An arginine on a loop, just beyond a helical pair of glutamates, was the landmark of this binding site. It belonged to an (S)-ureidoglycine aminohydrolase cupin domain-containing protein from Micrococcales, the target for the nanobody described here. Every structure was computed, and every reported effect came from rating a modelled interface rather than from a measurement.

Target sequence: MAHTETPAHLAAGAVTDTLALELPLEQLPAEEVRAGAPRAGATDIDAGPGLELGVWEMTEGTAVDVEADECFVVLRGSATVTIFSDGDEPDAVLELGPGSLGRLAAGMRTEWVIHEDLRKVYILPVG

Starting nanobody: EVQLVESGGGVVQPGGSLRLSCVASRISIDKLFMAWYRQTPGNQRDWLATIFSEGETNYADSVKGRFTVSRDNAKNTVYLQMNSLRPEDTALYYCRDILYDYWGQGTLVTVSS

In silico complex, binder last:
């Protein structure tokens, strides 16, 4: 087993403990950080073609992002996510905690306020 | 298509002040997260300050207390007010939309005695 492998493999008929995965957390770029010193990271789970699956974590703090298409389930932690409106409509505000199932679309401009270090499983279509 | 154009650079003595402007076209600045950077020859661009869509700001330690970022949505313009300038602030200054990654061409600031 090579020390440099990072992706987890998930064969048909297997399970993995997404809460136990070690994620390579790094400090977010300062220009995106509104508050605190949050760190974030992700590990892909290889579950076959046509699907990108993985685990993502962000520690306490506030940062902004542009999203990809994804669905996600929150495993632990809590956050308030603002999705900024492009028009005159109000921004959307999502309150996330364990068990939250969420959907993001490519191009959404977001702010993530992490109240307790948050880990989520994400699923992306492979394009 | 989308353009960011910086202006206001020039030559100033140490301890002086200068205000840079960044005018955007074909995109509304009130929906953007605008940032200022600077670059000296042979080095990467250094982040200085961000102004978020709701007007909140954050600064690099090297300029905190001396530089202020602000915006005027009616003029579609972001500003960088630079006070107490030092020779090490000499650089080419850029504005950037951090989410869509649009950059201006830069404006030169020279601080010399």
């Amino acid at each position: 087993m090579a020390h440099t492998e990072t992706p987890a493999h998930l064969a048909a008929g297997a399970v993995t403990d997404t809460l136990a995965l070690e994620l390579p957390l790094e400090q977010l770029p300062a220009e995106e950080v509104r508050a605190g010193a949050p760190r974030a990271g992700a590990t892909d789970i290889d579950a076959g073609p046509g699907l990108e699956l993985g685990v993502w974590e962000m520690t306490e703090g506030t940062a902004v992002d542009v999203e990809a298409d994804e669905c996600f389930v929150v495993l632990r932690g809590s956050a308030t996510v603002t999705i900024f409106s492009d028009g005159d409509e109000p921004d959307a505000v999502l309150e996330l905690g364990p068990g939250s199932l969420g959907r993001l679309a490519a191009g959404m401009r977001t702010e993530w306020v992490i109240h307790e270090d948050l880990r989520k499983v994400y699923i992306l279509p492979v394009g | 298509e989308v353009q960011l154009v910086e202006s206001g650079g020039g030559v100033v003595q140490p301890g002086g002040s200068l205000r840079l402007s960044c005018v955007a076209s074909r995109i509304s600045i009130d929906k953007l997260f605008m940032a200022w950077y600077r670059q000296t020859p042979g080095n990467q661009r250094d982040w200085l300050a961000t102004i978020f869509s709701e007007g909140e700001t954050n600064y690099a330690d090297s300029v905190k207390g001396r530089f202020t970022v602000s915006r005027d949505n009616a003029k579609n313009t972001v500003y960088l007010q630079m006070n107490s300038l030092r020779p090490e602030d000499t650089a080419l200054y850029y504005c950037r939309d951090i989410l869509y990654d649009y950059w201006g061409q830069g404006t030169l600031v020279t601080v010399s005695s």

Residues were numbered sequentially along each chain, without an antibody numbering scheme. Each round mutated the baseline, meaning the best design so far, and was compared with it.

Round 1 combined p.Glu56Asn+p.Ile98Thr. The binder's Glu56, in CDR2, had formed a salt bridge with that landmark, target Arg34, while Ile98 in CDR3 had rested against target Glu31 and Glu32. The way I see it, the pair was a large loss for predicted binding. No reliable pose emerged, so the new contacts were unknown. A charge and some nonpolar surface had gone together, and this round could not separate their effects.

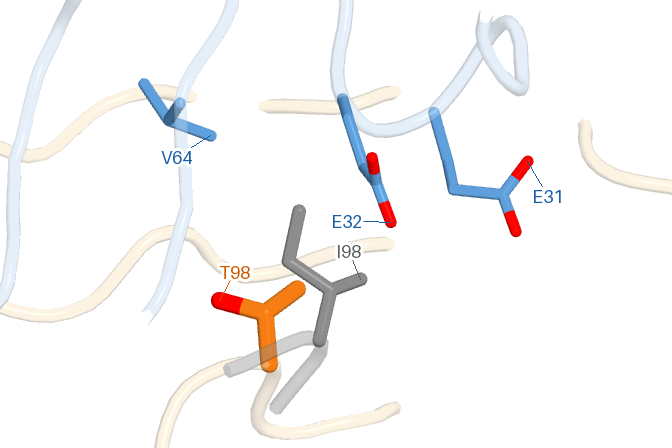
The p.Ile98Thr mutation, with the variant laid onto the earlier pose near target Glu31, Glu32 and Val64, shows the old side chain in gray, the new in orange and target residues in blue. The close-ups each come from a single predicted structure, whose polar contacts are dashed; a bond that most other predictions lack is treated as absent in the text.

Round 2 tried p.Glu56Thr alone, replacing the glutamate that had lain against target Arg34 and paired with its charge. Under this mutation, the modelled interaction was essentially undisturbed. Threonine still touched Arg34 but could not form the salt bridge, suggesting that this ion pair was dispensable. Exposed salt bridges often contribute little, because water competes for both partners.

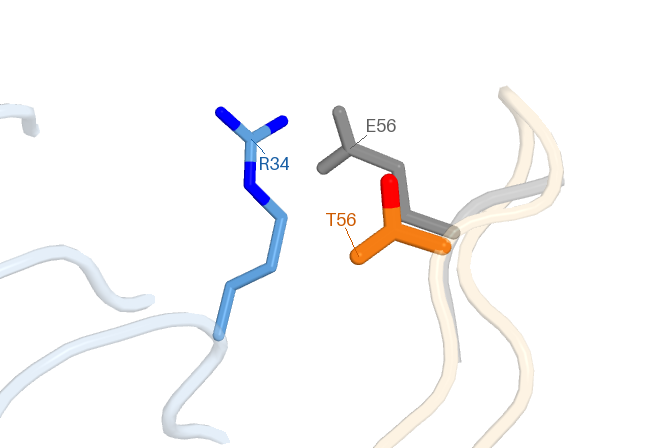
Position 56 is shown with p.Glu56Thr beside target Arg34.

Round 3 introduced p.Phe52Thr in CDR2, where the phenyl ring had sat against target Glu32, Arg34 and Val64. In this variant, the binder's predicted hold on the target was far weaker, and its placement became uncertain. A small, polar threonine probably could not replace a broad ring that linked the target's helix, loop and strand.

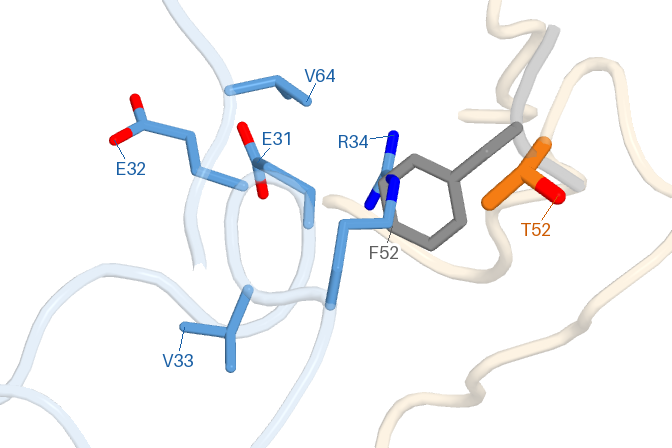
The p.Phe52Thr mutation is shown with target Glu32, Arg34 and Val64.

Round 4 isolated p.Ile98Thr, at the CDR3 residue lying against target Glu31 and Glu32. Predicted binding after this mutation was much weaker, with no dependable pose. Glutamates have nonpolar stems beneath their charged tips, and isoleucine probably covered these better than the smaller, more polar threonine. This mutation was enough to account for round 1, leaving the effect of Asn56 unknown.

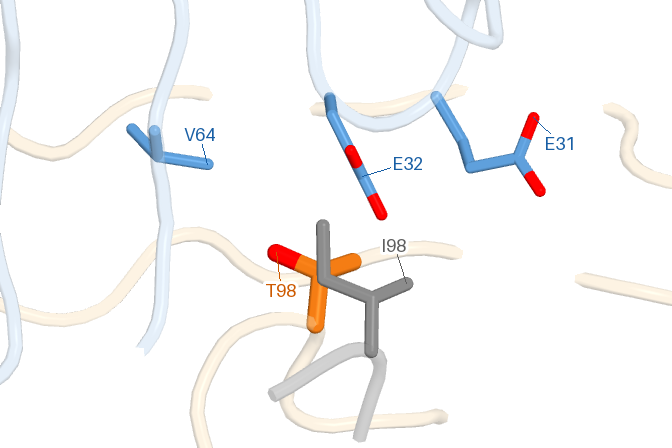
The p.Ile98Thr mutation is shown near target Glu31, Glu32 and Val64.

Round 5 paired p.Lys31Asn+p.Phe52Leu. The binder's Lys31, in CDR1, had hydrogen-bonded to the backbone of target Ser85 and Gly87, and through its own backbone to target Arg109. Phe52 had covered target Glu32, Arg34 and Val64. I read the combination as a heavy loss for computed binding. The complex could not be modelled with confidence. Lost reach at position 31, the missing ring at 52, or both could have been responsible.

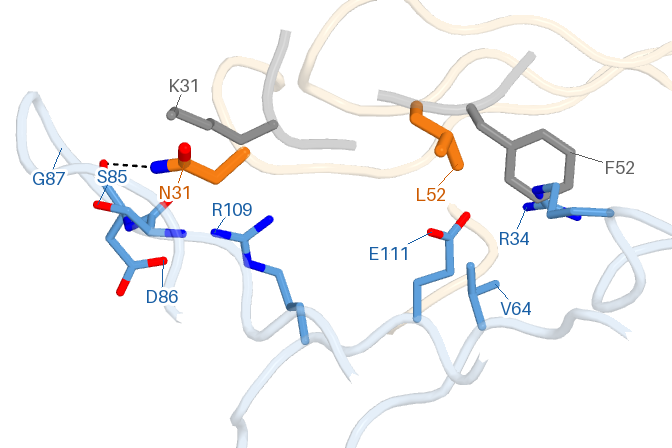
The p.Lys31Asn+p.Phe52Leu pair is shown with target Arg34, Val64, Ser85, Gly87 and Arg109.

Round 6 made p.Lys31Tyr, replacing the lysine that had reached the backbone of target Ser85 and Gly87. Due to this mutation, the predicted interaction was undermined. Tyrosine lay against target Asp86, Gly87 and Arg109 and kept the backbone bond to Arg109, but the hydrogen bonds to the Ser85 loop vanished. A flexible, positive side chain apparently suited that acidic loop better than a rigid ring.

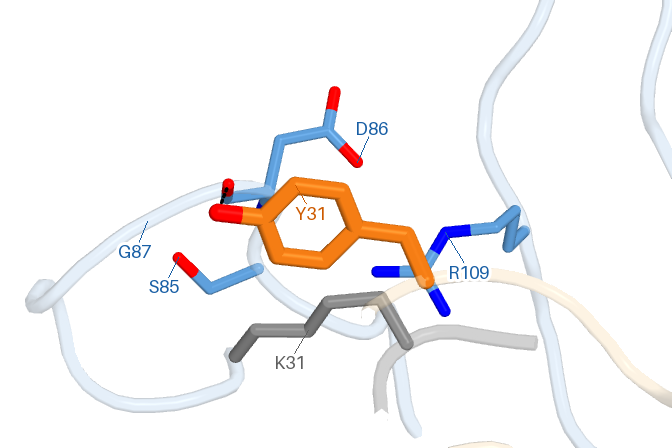
The p.Lys31Tyr mutation is shown with target Ser85, Asp86, Gly87 and Arg109.

Round 7 tested p.Arg96His in CDR3, where arginine had formed a salt bridge with target Glu31. In this variant, the binder's modelled hold was weaker. Histidine made no lasting contact with the target, and the binder's Lys31 also lost its bond to target Gly87. Being shorter and mostly uncharged, histidine probably left Glu31 without a countercharge in a spot crowded by binder side chains.

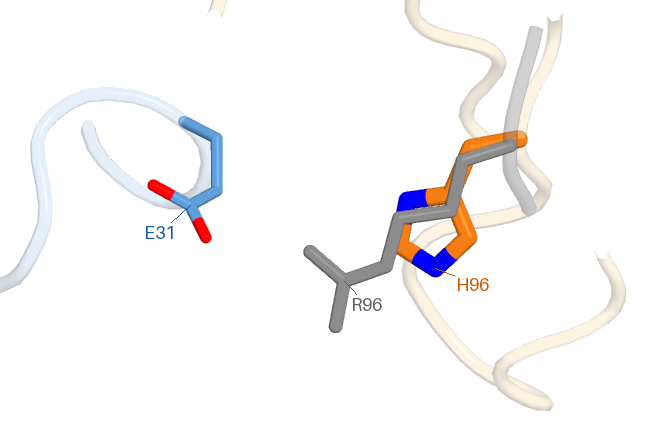
The p.Arg96His mutation is shown beside target Glu31.

Round 8 joined p.Phe52Met+p.Ile98Thr. Both original residues had touched target Glu32, with Phe52 also meeting Arg34 and Val64, and Ile98 meeting Glu31. Binding after these mutations was predicted to be far weaker, and no trustworthy pose was found. Because Thr98 had done comparable damage alone, the round revealed little about methionine at position 52.

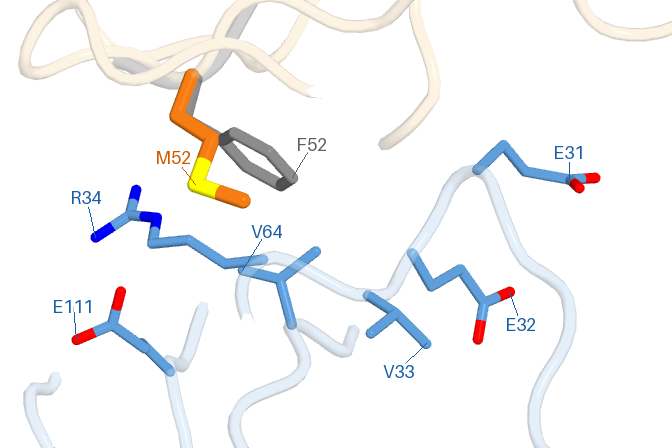
The p.Phe52Met mutation is shown with the variant laid onto the earlier pose, near target Glu32, Arg34 and Val64.

Round 9 placed p.Leu99Asp in CDR3, where leucine had nestled against target Val64, Asp65, Val66 and Arg109. As I see it, this was a loss for predicted binding. Aspartate gained a salt bridge with Arg109 and still touched Val66, but let go of Val64 and Asp65. Elsewhere, binder Lys31 met target Asp86, while binder Glu56 no longer lay against target Arg34. The new ion pair probably could not repay the cost of putting a charge on a valine-rich patch.

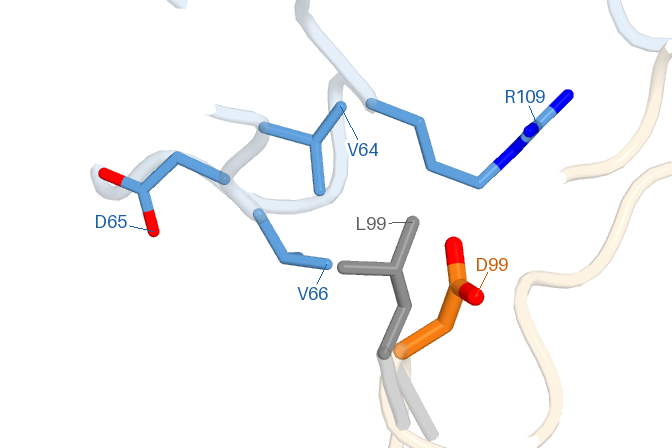
The p.Leu99Asp mutation is shown with target Val64, Asp65, Val66 and Arg109.

Round 10 made p.Leu32Ile in CDR1, at a binder residue that had only grazed target Arg109. With this swap, the computed interaction was about as before. Isoleucine was just as marginal a contact, as might be expected for a similar side chain at the edge of the interface. The starting design remained the baseline.

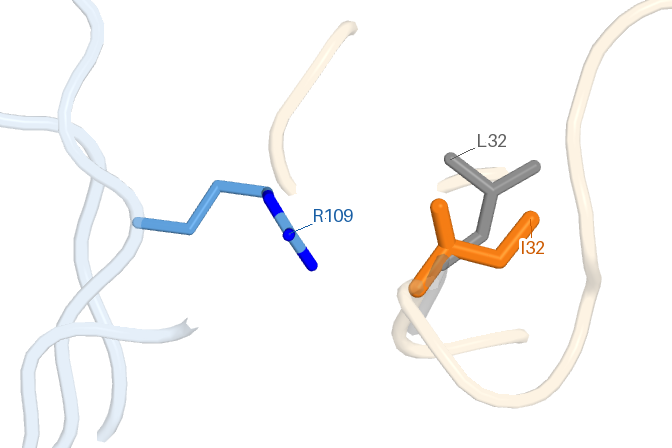
The p.Leu32Ile mutation is shown near target Arg109.

Round 11 combined p.Ser53Arg+p.Tyr100Thr. Ser53 in CDR2 had scarcely reached target Phe84, and Tyr100 in CDR3 had leaned on target Arg109. In this variant, the binder's predicted hold was stronger, and it became the baseline. Arg53 now lay against Phe84, Thr100 had no steady partner, and binder Glu54 lost its salt bridge with target Arg34. A long side chain covering the aromatic ring was a plausible source of the gain, but neither mutation was tested alone.

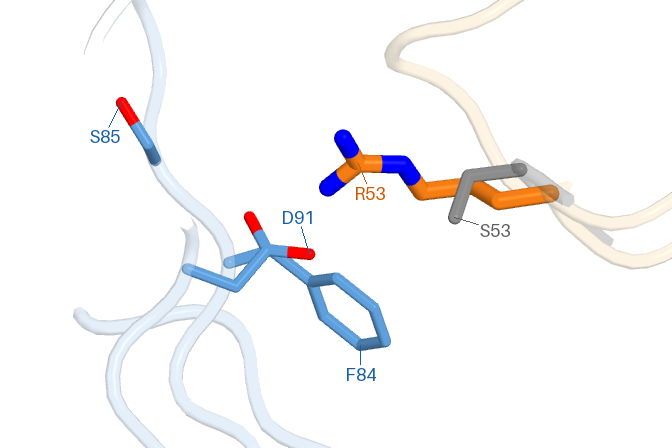
The p.Ser53Arg mutation is shown with target Phe84, Ser85 and Asp91.

Round 12 tried p.Phe52Trp, enlarging a ring that in the new baseline touched target Glu32, Val33, Arg34 and Val64. Modelled binding afterward was about the same, so Phe52 stayed. Tryptophan kept these contacts except Glu32, and binder Glu54 regained its salt bridge. However, binder Phe33 left target Val64, and binder Thr50 and Asn58 lost their hydrogen bonds to the target backbone. The larger ring seemed to fill the role at some cost to its neighbours.

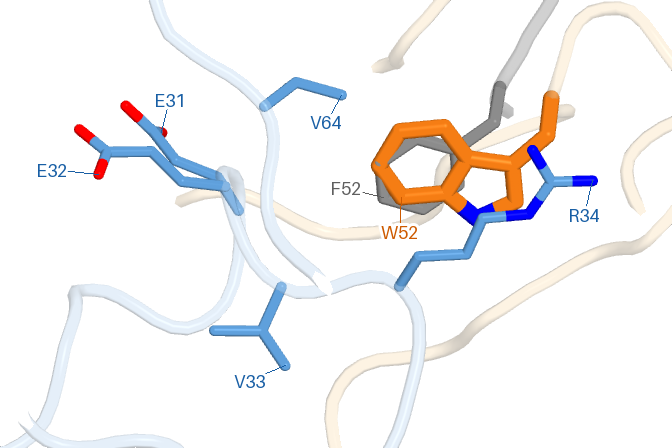
The p.Phe52Trp mutation is shown with target Glu32, Val33, Arg34 and Val64.

Round 13 introduced p.Arg53Gln, at the residue resting on target Phe84. To my eye, this was a non-event for predicted binding, and arginine was retained. Glutamine also rested on Phe84, although binder Leu99 slipped off target Val64. Reaching the ring therefore appeared to matter more than carrying a positive charge.

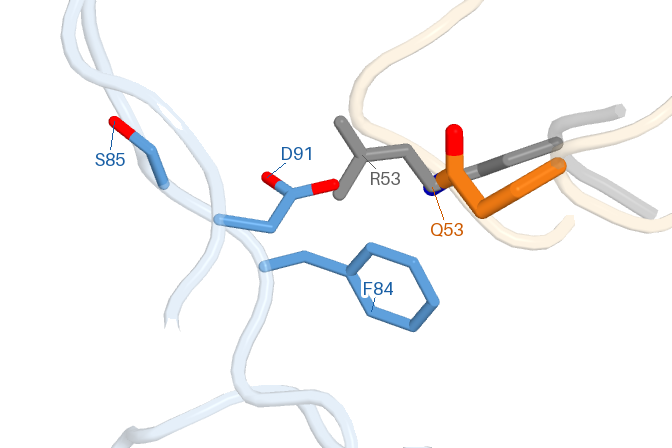
The p.Arg53Gln mutation is shown with target Phe84, Ser85 and Asp91.

Round 14 paired p.Lys31Ser+p.Phe52Lys. Binder Lys31 had touched target Asp86 and bonded to the Gly87 backbone, while Phe52 had spanned target Glu32, Val33, Arg34 and Val64. Due to these mutations, the modelled interaction was severely undermined, leaving no credible pose. Serine may have been too short for the loop, and lysine may have been repelled by Arg34, but the blame could not be divided.

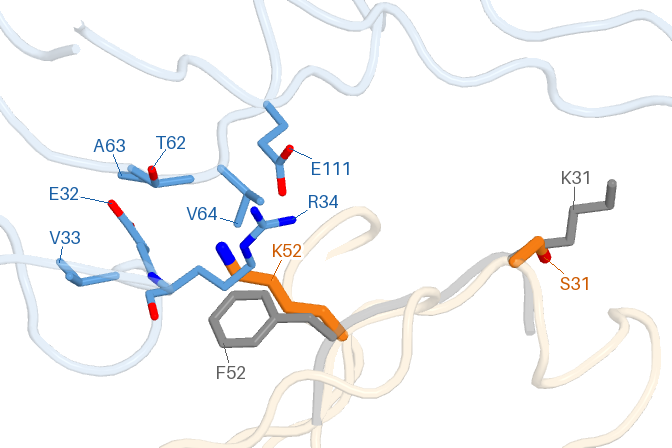
The p.Lys31Ser+p.Phe52Lys variant is laid onto the earlier pose, near target Glu32, Val33, Arg34 and Val64.

Round 15 made p.Glu56Asp, shortening the acid that had paired with target Arg34. In this variant, the binder's computed hold was stronger, and the mutation entered the baseline. Aspartate kept both the packing and the salt bridge. Binder Glu54 now also lay against Arg34 and paired with it, despite approaching the like-charged target Glu111. Since threonine had been tolerated at position 56, the gain probably reflected a better fit around the arginine more than charge alone.

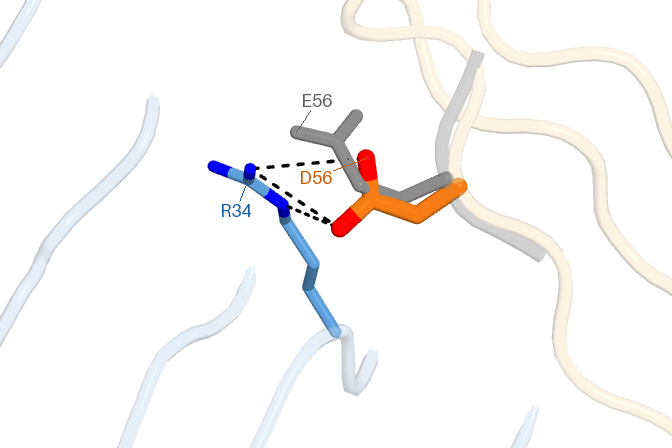
The p.Glu56Asp mutation is shown beside target Arg34.

Round 16 tested p.Arg53Lys. In the updated baseline, Arg53 had both covered target Phe84 and formed a salt bridge with target Asp91. Predicted binding after the swap was much the same, and Arg53 stayed. Lysine kept the Phe84 contact without the salt bridge, and framework Tyr37 of the binder settled against target Glu31. As with glutamine, a long side chain on the ring seemed sufficient.

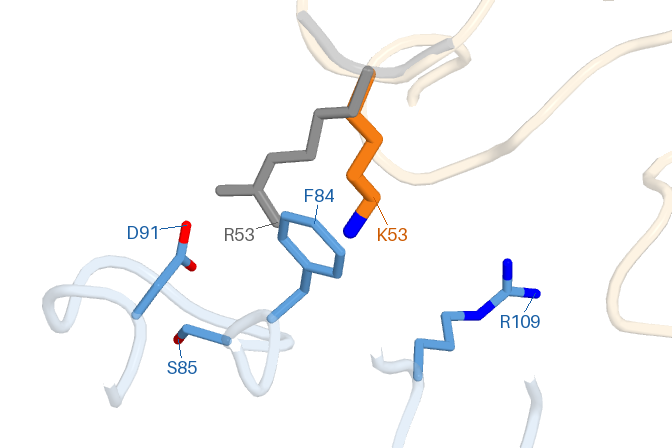
The p.Arg53Lys mutation is shown with target Phe84, Ser85, Asp91 and Arg109.

Round 17 tried p.Asn58His in CDR2, where asparagine had hydrogen-bonded to the backbone of target Val33. The way I see it, this made no real difference to modelled binding, and it was not carried forward. Histidine kept that bond, added another to the backbone of target Arg34 and lay against that residue. The contacts did not explain why these additions brought no gain.

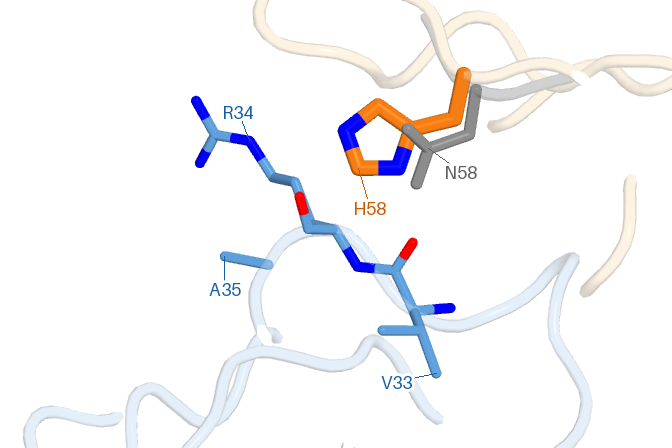
The p.Asn58His mutation is shown with target Val33, Arg34 and Ala35.

Round 18 combined p.Phe52Thr+p.Arg53Ser. Phe52 had covered target Glu32, Val33, Arg34 and Val64, and Arg53 had engaged target Phe84 and Asp91. Owing to the pair, the predicted interaction was badly undermined, and the pose was unresolved. This echoed Thr52 alone in round 3, so the missing ring was a likely cause, while the cost of restoring Ser53 remained unknown.

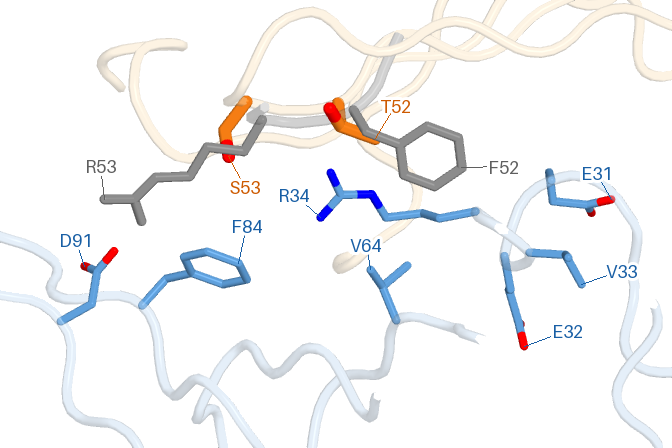
The p.Phe52Thr+p.Arg53Ser pair is shown with target Glu32, Arg34, Val64, Phe84 and Asp91.

Round 19 introduced p.Thr100Arg, at a CDR3 position that had lacked any stable target contact. In this variant, the binder's predicted hold was stronger, making it the new baseline. Arg100 formed a salt bridge with target Asp86 and lay against target Arg109 despite their like charges. Binder Arg53 gained a hydrogen bond to the backbone of target Ser85, while binder Ile98 lost its contact with target Glu31. Reaching the acidic loop apparently outweighed any repulsion.

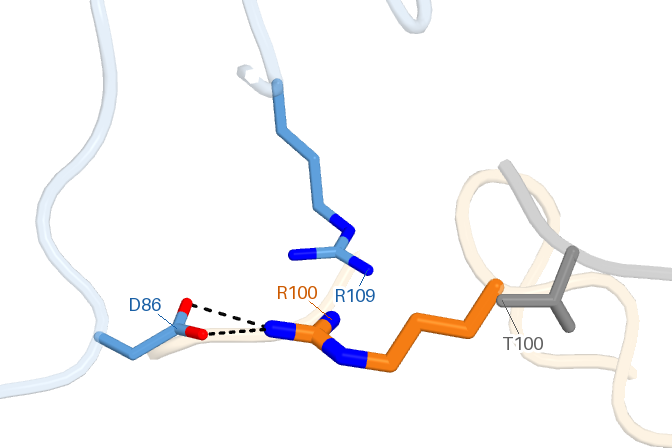
The p.Thr100Arg mutation is shown with target Asp86 and Arg109.

That variant was the best design overall. Relative to the start it carried p.Ser53Arg+p.Glu56Asp+p.Tyr100Arg, with a confidently modelled interface and far stronger predicted binding.

Final nanobody: EVQLVESGGGVVQPGGSLRLSCVASRISIDKLFMAWYRQTPGNQRDWLATIFREGDTNYADSVKGRFTVSRDNAKNTVYLQMNSLRPEDTALYYCRDILRDYWGQGTLVTVSS

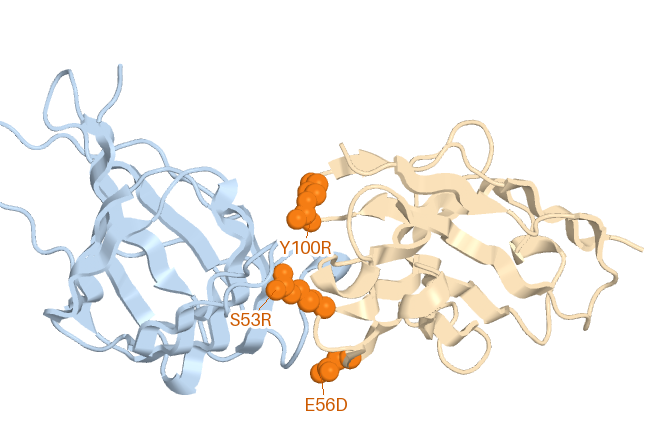
The whole final complex is shown with the target in pale blue, the binder in pale orange and the side chains that differ from the start as orange spheres.

Against this target, the predictions favored a nonpolar core on the binder: an aromatic ring at 52 between target Arg34 and Val64, isoleucine at 98 against target Glu32, and leucine at 99 on target Val64 and Val66. They also favored arginine at 96 for target Glu31 and lysine at 31 for the loop around target Gly87. Binder Phe33, Tyr37, Trp47 and Thr50 made supporting contacts, but were never mutated.

Around that core, the predictions favored a short acid at binder position 56 for target Arg34 and an arginine at 100 for target Asp86. At 53, arginine, lysine and glutamine served about equally on target Phe84, and binder positions 32 and 58 accepted the replacements tried. The choices they argued against were a small polar residue at 52 or 98, an acid at 99, histidine at 96 and tyrosine at 31. Added charges looked most useful where they reached a new partner while leaving the nonpolar core in place.